Mutations of an antibody Fv directed at the protease Prp

The target is Prp, a ribosomal processing cysteine protease from a Clostridiaceae bacterium. The site consists mainly of strands and their adjoining loops, with a small helical portion.

Target sequence: MIEVRVSKWGGVCSLVVEGHAGAAPKGRDIVCAAASALVYALDGTLRAFGAVVEGGLSPGRAVIRCGDNDRVRTAFLVAAVGFAQLQASYPQFVRASFEGLSC

Starting Fv: VH: QVQLVQSGAEVKKPGASVKVSCKASGYNFTDTSMHWVRQAPGQGLEWMGETDTSNGKTTYNEKFKGKATMTRDTSTSTAYMELSSLRSEDTAVYYCTIQHEDYLALAYWGQGTLVTVSS VL: DIVMTQTPLSLSVTPGQPASISCRSSQSLELSEGSYLLEWYLQKPGQSPKLLIYKASNRASGVPDRFSGSGSGTGFTLKISRVEAEDVGVYYCFQLLKPPGTFGGGTKLEIK

Modelled complex:
Amino acid sequence: MIEVRVSKWGGVCSLVVEGHAGAAPKGRDIVCAAASALVYALDGTLRAFGAVVEGGLSPGRAVIRCGDNDRVRTAFLVAAVGFAQLQASYPQFVRASFEGLSC
Amino acid sequence: QVQLVQSGAEVKKPGASVKVSCKASGYNFTDTSMHWVRQAPGQGLEWMGETDTSNGKTTYNEKFKGKATMTRDTSTSTAYMELSSLRSEDTAVYYCTIQHEDYLALAYWGQGTLVTVSS
Amino acid sequence: DIVMTQTPLSLSVTPGQPASISCRSSQSLELSEGSYLLEWYLQKPGQSPKLLIYKASNRASGVPDRFSGSGSGTGFTLKISRVEAEDVGVYYCFQLLKPPGTFGGGTKLEIK
Repeated sequence: MIEVRVSKWGGVCSLVVEGHAGAAPKGRDIVCAAASALVYALDGTLRAFGAVVEGGLSPGRAVIRCGDNDRVRTAFLVAAVGFAQLQASYPQFVRASFEGLSC
Repeated sequence: QVQLVQSGAEVKKPGASVKVSCKASGYNFTDTSMHWVRQAPGQGLEWMGETDTSNGKTTYNEKFKGKATMTRDTSTSTAYMELSSLRSEDTAVYYCTIQHEDYLALAYWGQGTLVTVSS
Repeated sequence: DIVMTQTPLSLSVTPGQPASISCRSSQSLELSEGSYLLEWYLQKPGQSPKLLIYKASNRASGVPDRFSGSGSGTGFTLKISRVEAEDVGVYYCFQLLKPPGTFGGGTKLEIK
């Protein structure tokens, strides 16, 4: 199960992704690959903005936190929509929750 | 230059209401939430709540739910805080303030609005 | 609610001498590994609060280097290496990591 939390609170946008889907053997798990692509796209976009990004990316856990503004909020919304769609397609492997952002 | 300019001092009687304004300039108003902080005479600072200026959603300190109503007008880049059913203990200076996006800290403050509630 | 406890309540300091103010939180203020969302403010008489320190140890723009912040977890310290007359006022610690935002009770700094 991949657990995803996307939130905005106190001027901070946050993404926390934990776990693994277990949909296929390592290297062939399309659900884990999709989740990783969303995480890396968010991280890369925020760094391309020149934003200060808190947190870290490690096996089985990703934390991305960034000070809010229109660009940052939009990037997090894209990630949130992506995880909502992934949950809709693979509800047995992905559980996502969203707070302070419209999805 | 980021500026937050608040409305002038108010004197009110118990039971009345007051609406304090905070006009923002020098940044994109919808980028960050507007925060409100209270300071009663001779007392410390107290966080009241914040409004997400992009969508109008407000998070209140539970102590001020039902007392304070926080709103904003994006067309004028102005935030508002209304206090209802005023009592003498609502006498305080009220500040608006915003975070610096990189510091994640309340870096820019209004000049404060004194609200005095007396019979 | 995260309770923020400041000590001392007041300080009287000879100009040029150091000062130290403590802030303790009832819960950890860790934002991410090694990063703590703890702020220090100075409110000079008759003025709005001014940010001194963000993320526990970083000076805000324009803050003199005689001010330094330190700490981790639940215990934080603001130090002034050599107090000047302009440093008079009330110092507050603050957190907004978890709602509601909470200030410490304040520490009044005076010059002897």

All structures and mutational effects described here come from computation, not from experiment. Antibody residues are marked HC (heavy chain) or LC (light chain) and numbered sequentially along each chain; unmarked residues belong to Prp. Each variant is compared with the parent, the best design at that point, and mutations are carried forward only where stated.

1. HC Glu101 to Trp, in CDR-H3, is predicted to bind far worse. The parent's glutamate hydrogen-bonds to Asn69, and a bulky indole is probably a poor substitute for that acceptor. The variant cannot be placed reliably on Prp, so its contacts are unknown.

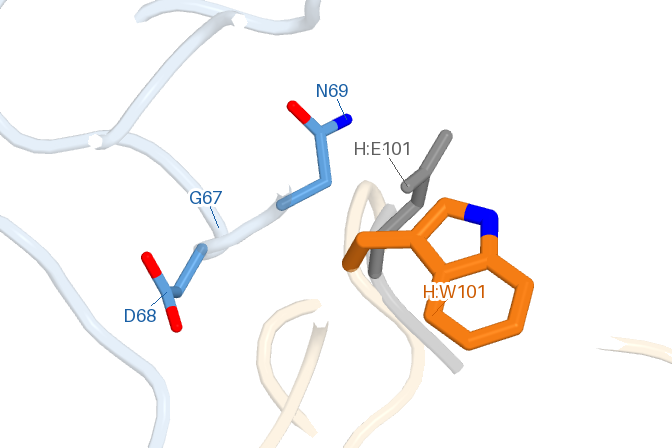
HC Glu101 to Trp beside Gly67, Asp68 and Asn69, with the old side chain gray, the new one orange and target residues blue. Here and below, any dashes link polar atoms that lie close in one sampled model; some don't hold up in repeat predictions, and the text doesn't count them.

2. LC Leu31 to Val, in CDR-L1, is computed to be strongly unfavorable. The leucine lies against Glu54 and Arg65, and its backbone hydrogen-bonds to Arg65. A shorter, β-branched side chain may not reach these residues, although the variant's binding geometry is uncertain.

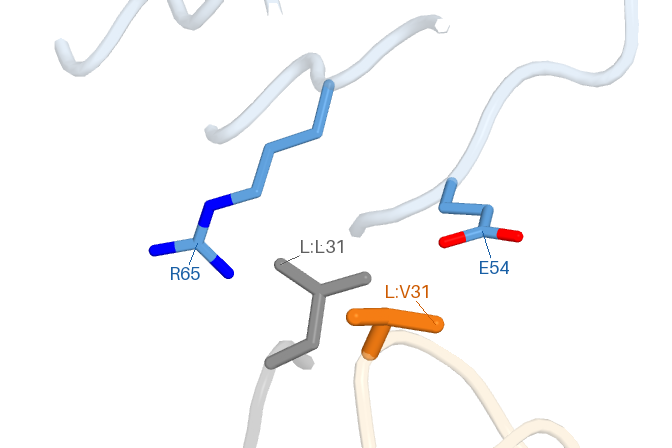
LC Leu31 to Val, with Glu54 and Arg65.

3. HC Thr30 to Phe, in CDR-H1, is predicted to be neutral. The backbone hydrogen bond to Arg73 persists, while those from this position and HC Asn28 to Asp70 disappear. HC Asp31 also no longer sits close to Asp70, and relief of that repulsion may offset the losses.

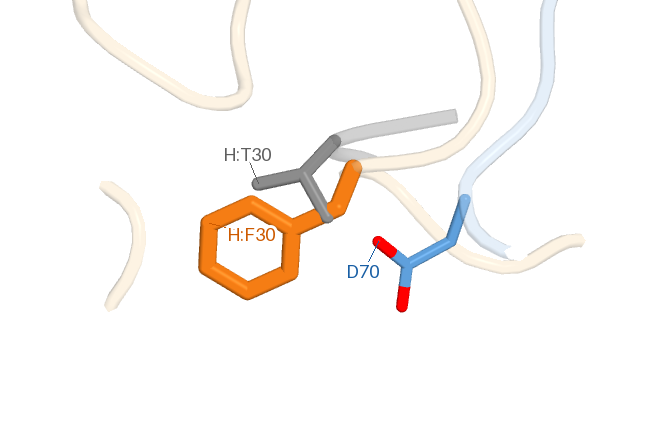
HC Thr30 to Phe, with Asp70.

4. LC Ser35 to Pro, in CDR-L1, is predicted to bind worse. Serine donates a hydrogen bond to Glu54. Proline cannot do so and may also distort the loop, but no dependable model of the complex emerges to show this.

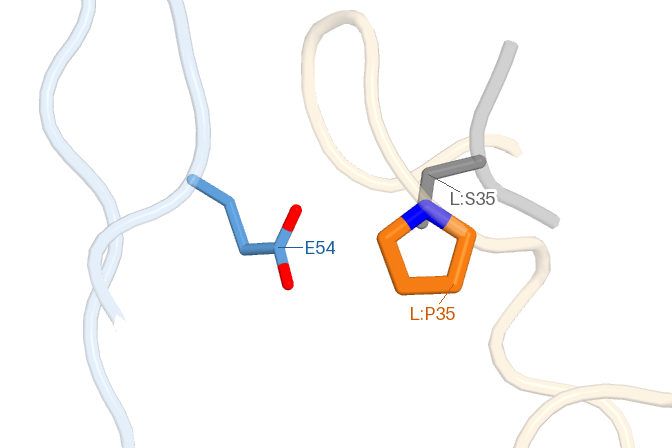
LC Ser35 to Pro, with Glu54.

5. LC Pro99 to Glu, in CDR-L3, is computed to be unfavorable. The proline ring rests against Trp9, a nonpolar contact that a flexible, charged side chain would probably reproduce poorly. How the variant sits on Prp is unresolved.

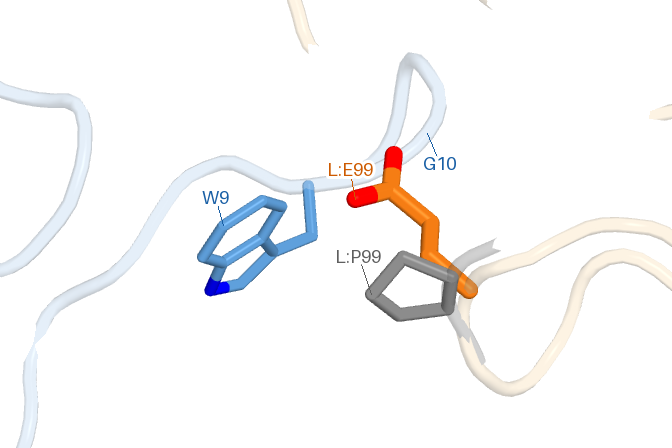
LC Pro99 to Glu, with Trp9 and Gly10.

6. For HC Gln99 to Asp, in CDR-H3, the predicted effect is severely deleterious. Glutamine hydrogen-bonds to the backbone of Gly10 and Gly11. The variant has no well-defined placement; one plausible cause is the cost of burying a carboxylate against this loop, which HC Glu50 also contacts.

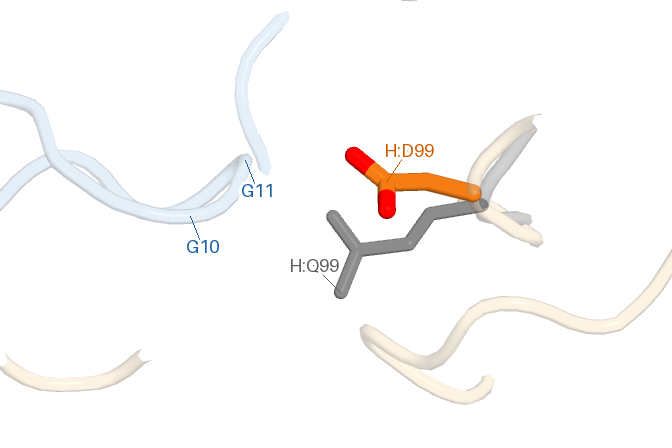
HC Gln99 to Asp, with Gly10 and Gly11.

7. HC Ser54 to Asp, in CDR-H2, is predicted to bind much worse. Serine only grazes Lys8 and Arg73, whose positive charges might seem to suit an aspartate. The variant's orientation is uncertain, and the parent's contacts do not explain the loss.

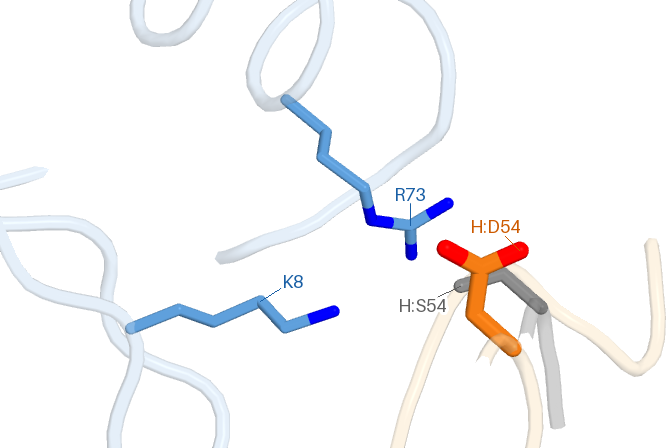
HC Ser54 to Asp, with Lys8 and Arg73.

8. HC Leu104 to Glu, in CDR-H3, is computed to be highly unfavorable. Leucine makes a hydrophobic contact with Val12, where glutamate would presumably shed water without adequate compensation. The modelled complex is too uncertain to assign new contacts.

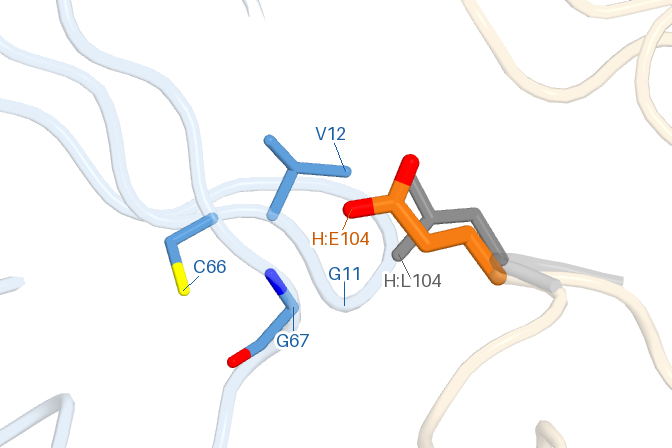
HC Leu104 to Glu, superimposed on the parent's pose, with Gly11, Val12, Cys66 and Gly67.

9. LC Leu97 to Gln, in CDR-L3, is predicted to be strongly deleterious. The leucine hydrogen-bonds to Trp9 through its backbone, which glutamine could also do, so this contact does not account for the result. The side chain may support the loop's shape, but the variant yields no trustworthy complex.

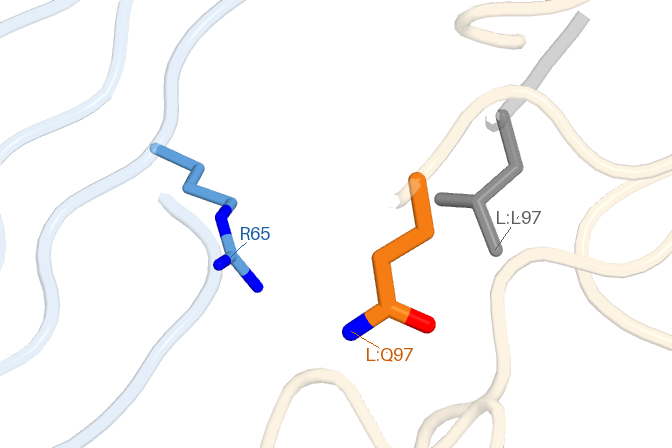
LC Leu97 to Gln, with Arg65.

10. HC Glu50 to Thr, in CDR-H2, is predicted to bind better. Threonine keeps the packing against Trp9 but gives up the hydrogen bond to the Gly10 backbone. Removing a long, charged side chain from beside this loop apparently outweighs that bond. The variant becomes the parent.

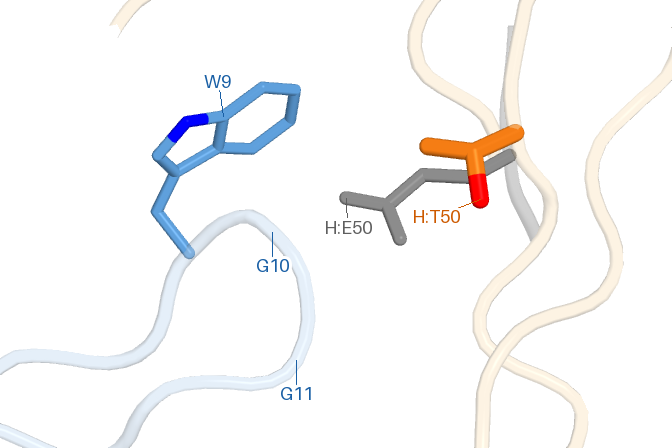
HC Glu50 to Thr, with Trp9, Gly10 and Gly11.

11. HC Gln99 to Thr is computed to be favorable and is carried forward. Glutamine's hydrogen bond to the Gly10 backbone gives way to marginal contact with Gly10 and Gly11, and the Fv shifts. HC Ser33 now meets Gly10, while HC Ser54 and HC Thr59 hydrogen-bond to Lys8 and Trp9, respectively. HC Asn28 loses its hydrogen bond to Asp70, and HC Asp31 those to Asp70 and Arg73. A side chain that is smaller and, unlike aspartate, uncharged may let the target's loop seat better.

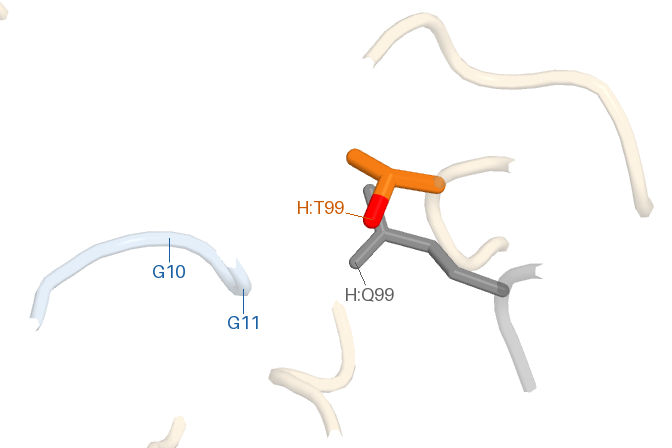
HC Gln99 to Thr, with Gly10 and Gly11.

12. HC Thr59 to Lys, in CDR-H2, is predicted to be beneficial. Lysine loses threonine's hydrogen bond to Trp9 but still lies against that residue, and it reaches Glu99 to form a salt bridge. This ion pair likely more than compensates for HC Trp47 and HC Thr50 no longer packing against Trp9. The mutation is retained.

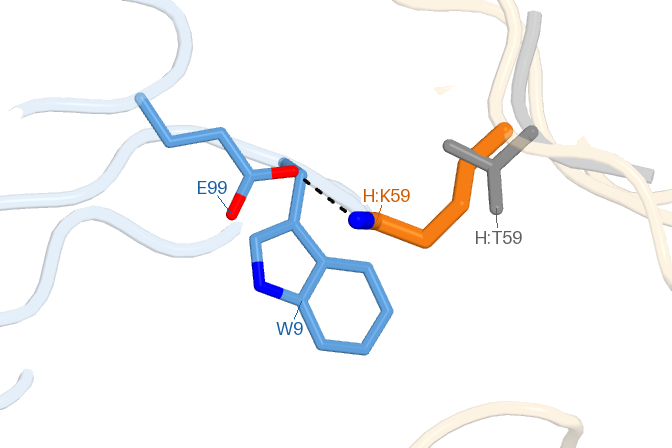
HC Thr59 to Lys, with Trp9 and Glu99.

13. HC Thr50 to Glu, a reversion, is predicted to bind worse. Where threonine only brushes the loop, glutamate restores the Trp9 packing and the hydrogen bond to the Gly10 backbone. The Fv shifts, gaining CDR-H1 hydrogen bonds to Asn69 and Asp70 but losing the contacts of HC Ser33 and HC His35 with Gly10. Glutamate again seems to cost more than its contacts return.

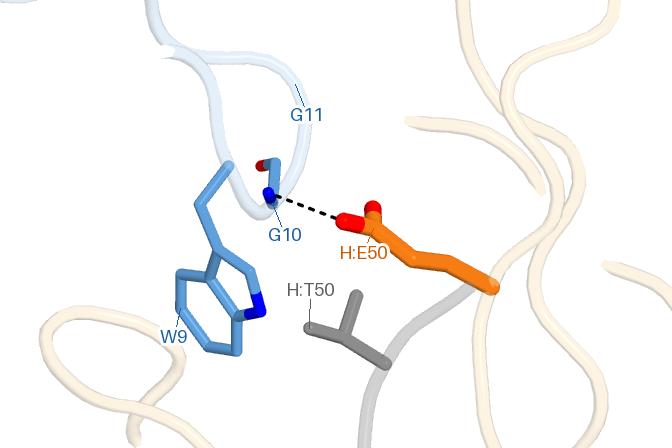
HC Thr50 to Glu, with Trp9, Gly10 and Gly11.

14. HC Asp52 to Arg, in CDR-H2, is computed to be very unfavorable. Aspartate forms a salt bridge with Lys8, despite lying near Asp68. With arginine the Fv adopts a different pose, in which the new residue pairs with Asp43, hydrogen-bonds to the Gly55 backbone and approaches the like-charged Arg47. The Lys8 bridge probably helps to fix the parent's orientation.

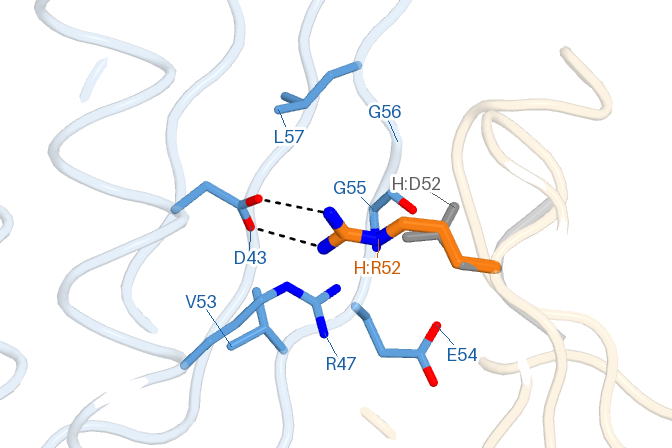
HC Asp52 to Arg, with the parent superimposed on the new pose, near Asp43, Arg47 and Gly55.

15. LC Lys55 to Arg, in CDR-L2, leaves predicted binding essentially unchanged. Both residues lie against Glu54 and form a salt bridge with it, suggesting that either cation serves.

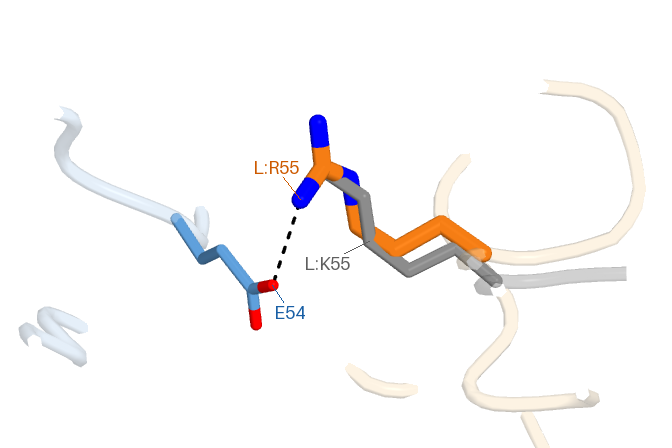
LC Lys55 to Arg, with Glu54.

16. LC Leu37 to Ile, in CDR-L1, is predicted to bind better and joins the parent. Both isomers make only glancing contact with Glu54 and Arg65, so the benefit is probably indirect. Elsewhere, HC Thr50 and HC Thr99 settle against Gly10 and Gly11, respectively, while HC His35 loses its hydrogen bond to the Gly10 backbone and LC Ser32 its contact with Val63.

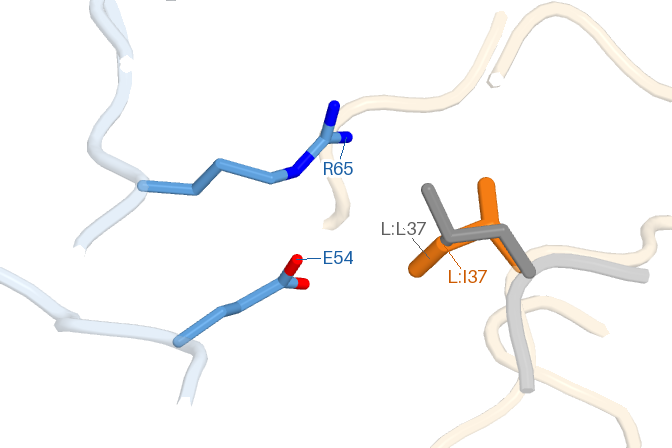
LC Leu37 to Ile, with Glu54 and Arg65.

17. HC Thr99 to Asn is predicted to be neutral. Packing against Gly11 is preserved, and the hydrogen bond moves from the backbone of Gly10 to that of Gly11. HC Ser33 and HC His35 gain hydrogen bonds to the same loop without net benefit. Either small, uncharged polar residue appears to fit, and threonine stays.

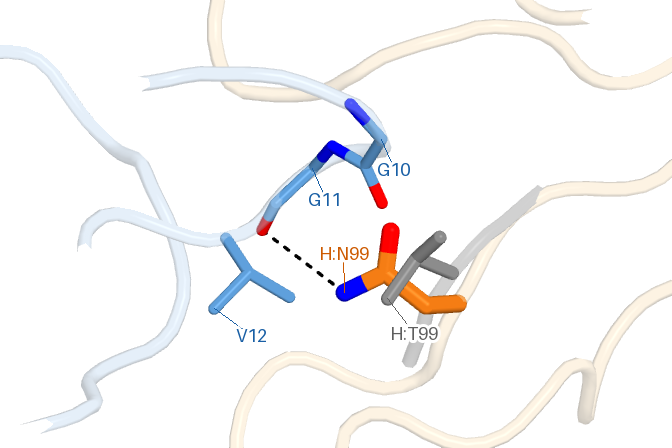
HC Thr99 to Asn, with Gly10, Gly11 and Val12.

18. LC Leu96 to Arg, in CDR-L3, is predicted to be highly deleterious. Packing against Trp9 is exchanged for a salt bridge with Glu54, close to the positive Arg65, and HC Thr99 loses its hold on Gly10 and Gly11. The new ion pair seems a poor trade for these loop contacts.

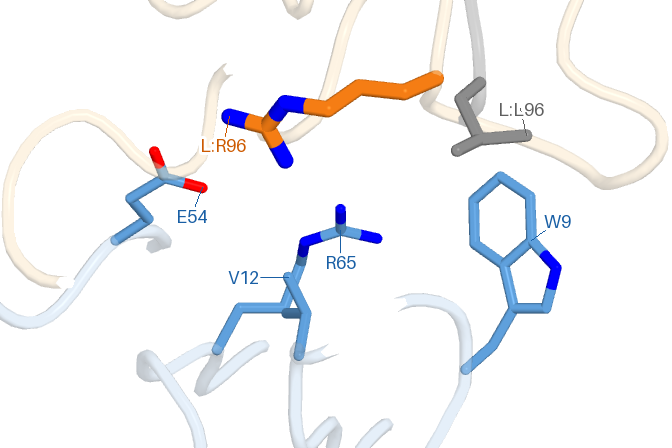
LC Leu96 to Arg, with Trp9, Val12, Glu54 and Arg65.

The best design combines HC Glu50 to Thr, HC Gln99 to Thr, HC Thr59 to Lys and LC Leu37 to Ile. It is predicted to bind far better than the starting Fv, and its interface is modelled with confidence.

Final Fv: VH: QVQLVQSGAEVKKPGASVKVSCKASGYNFTDTSMHWVRQAPGQGLEWMGTTDTSNGKTKYNEKFKGKATMTRDTSTSTAYMELSSLRSEDTAVYYCTITHEDYLALAYWGQGTLVTVSS VL: DIVMTQTPLSLSVTPGQPASISCRSSQSLELSEGSYILEWYLQKPGQSPKLLIYKASNRASGVPDRFSGSGSGTGFTLKISRVEAEDVGVYYCFQLLKPPGTFGGGTKLEIK

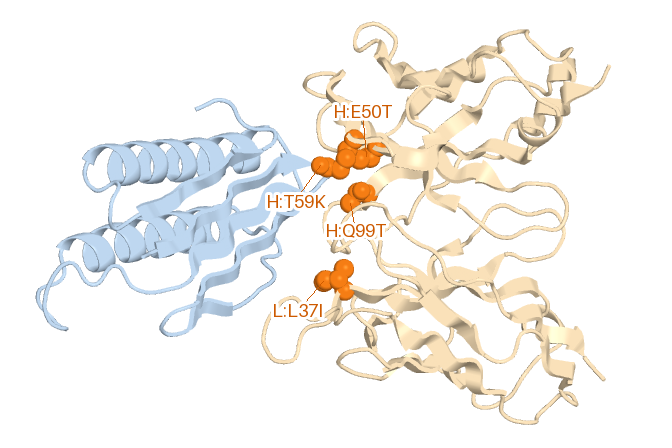
The final complex, with Prp pale blue, the Fv pale orange and side chains that differ from the start as orange spheres.

The predictions favor a binder that fits closely around Prp's segment from Lys8 to Val12. Nonpolar side chains suit its hydrophobic residues, with LC Leu96 and LC Pro99 against Trp9 and HC Leu104 against Val12. The glycines between them are best met by small, uncharged polar residues: threonine at HC 50 and threonine or asparagine at HC 99.

Around this core, the favored charges are aspartate at HC 52 for Lys8, lysine at HC 59 for Glu99, and lysine or arginine at LC 55 for Glu54. Near Glu54 and Arg65, the models prefer LC Leu31, LC Ser35 and LC Ile37 to the alternatives tried. HC Glu101, HC Ser54 and LC Leu97 are also worth keeping, although each is tested against only one substitute, whereas HC 30 tolerates phenylalanine.

The predictions argue against acidic residues facing the glycine loop, charges in place of hydrophobic contacts, and charge reversal opposite Lys8. An added hydrogen bond or salt bridge need not improve predicted binding when it disturbs the fit around that loop.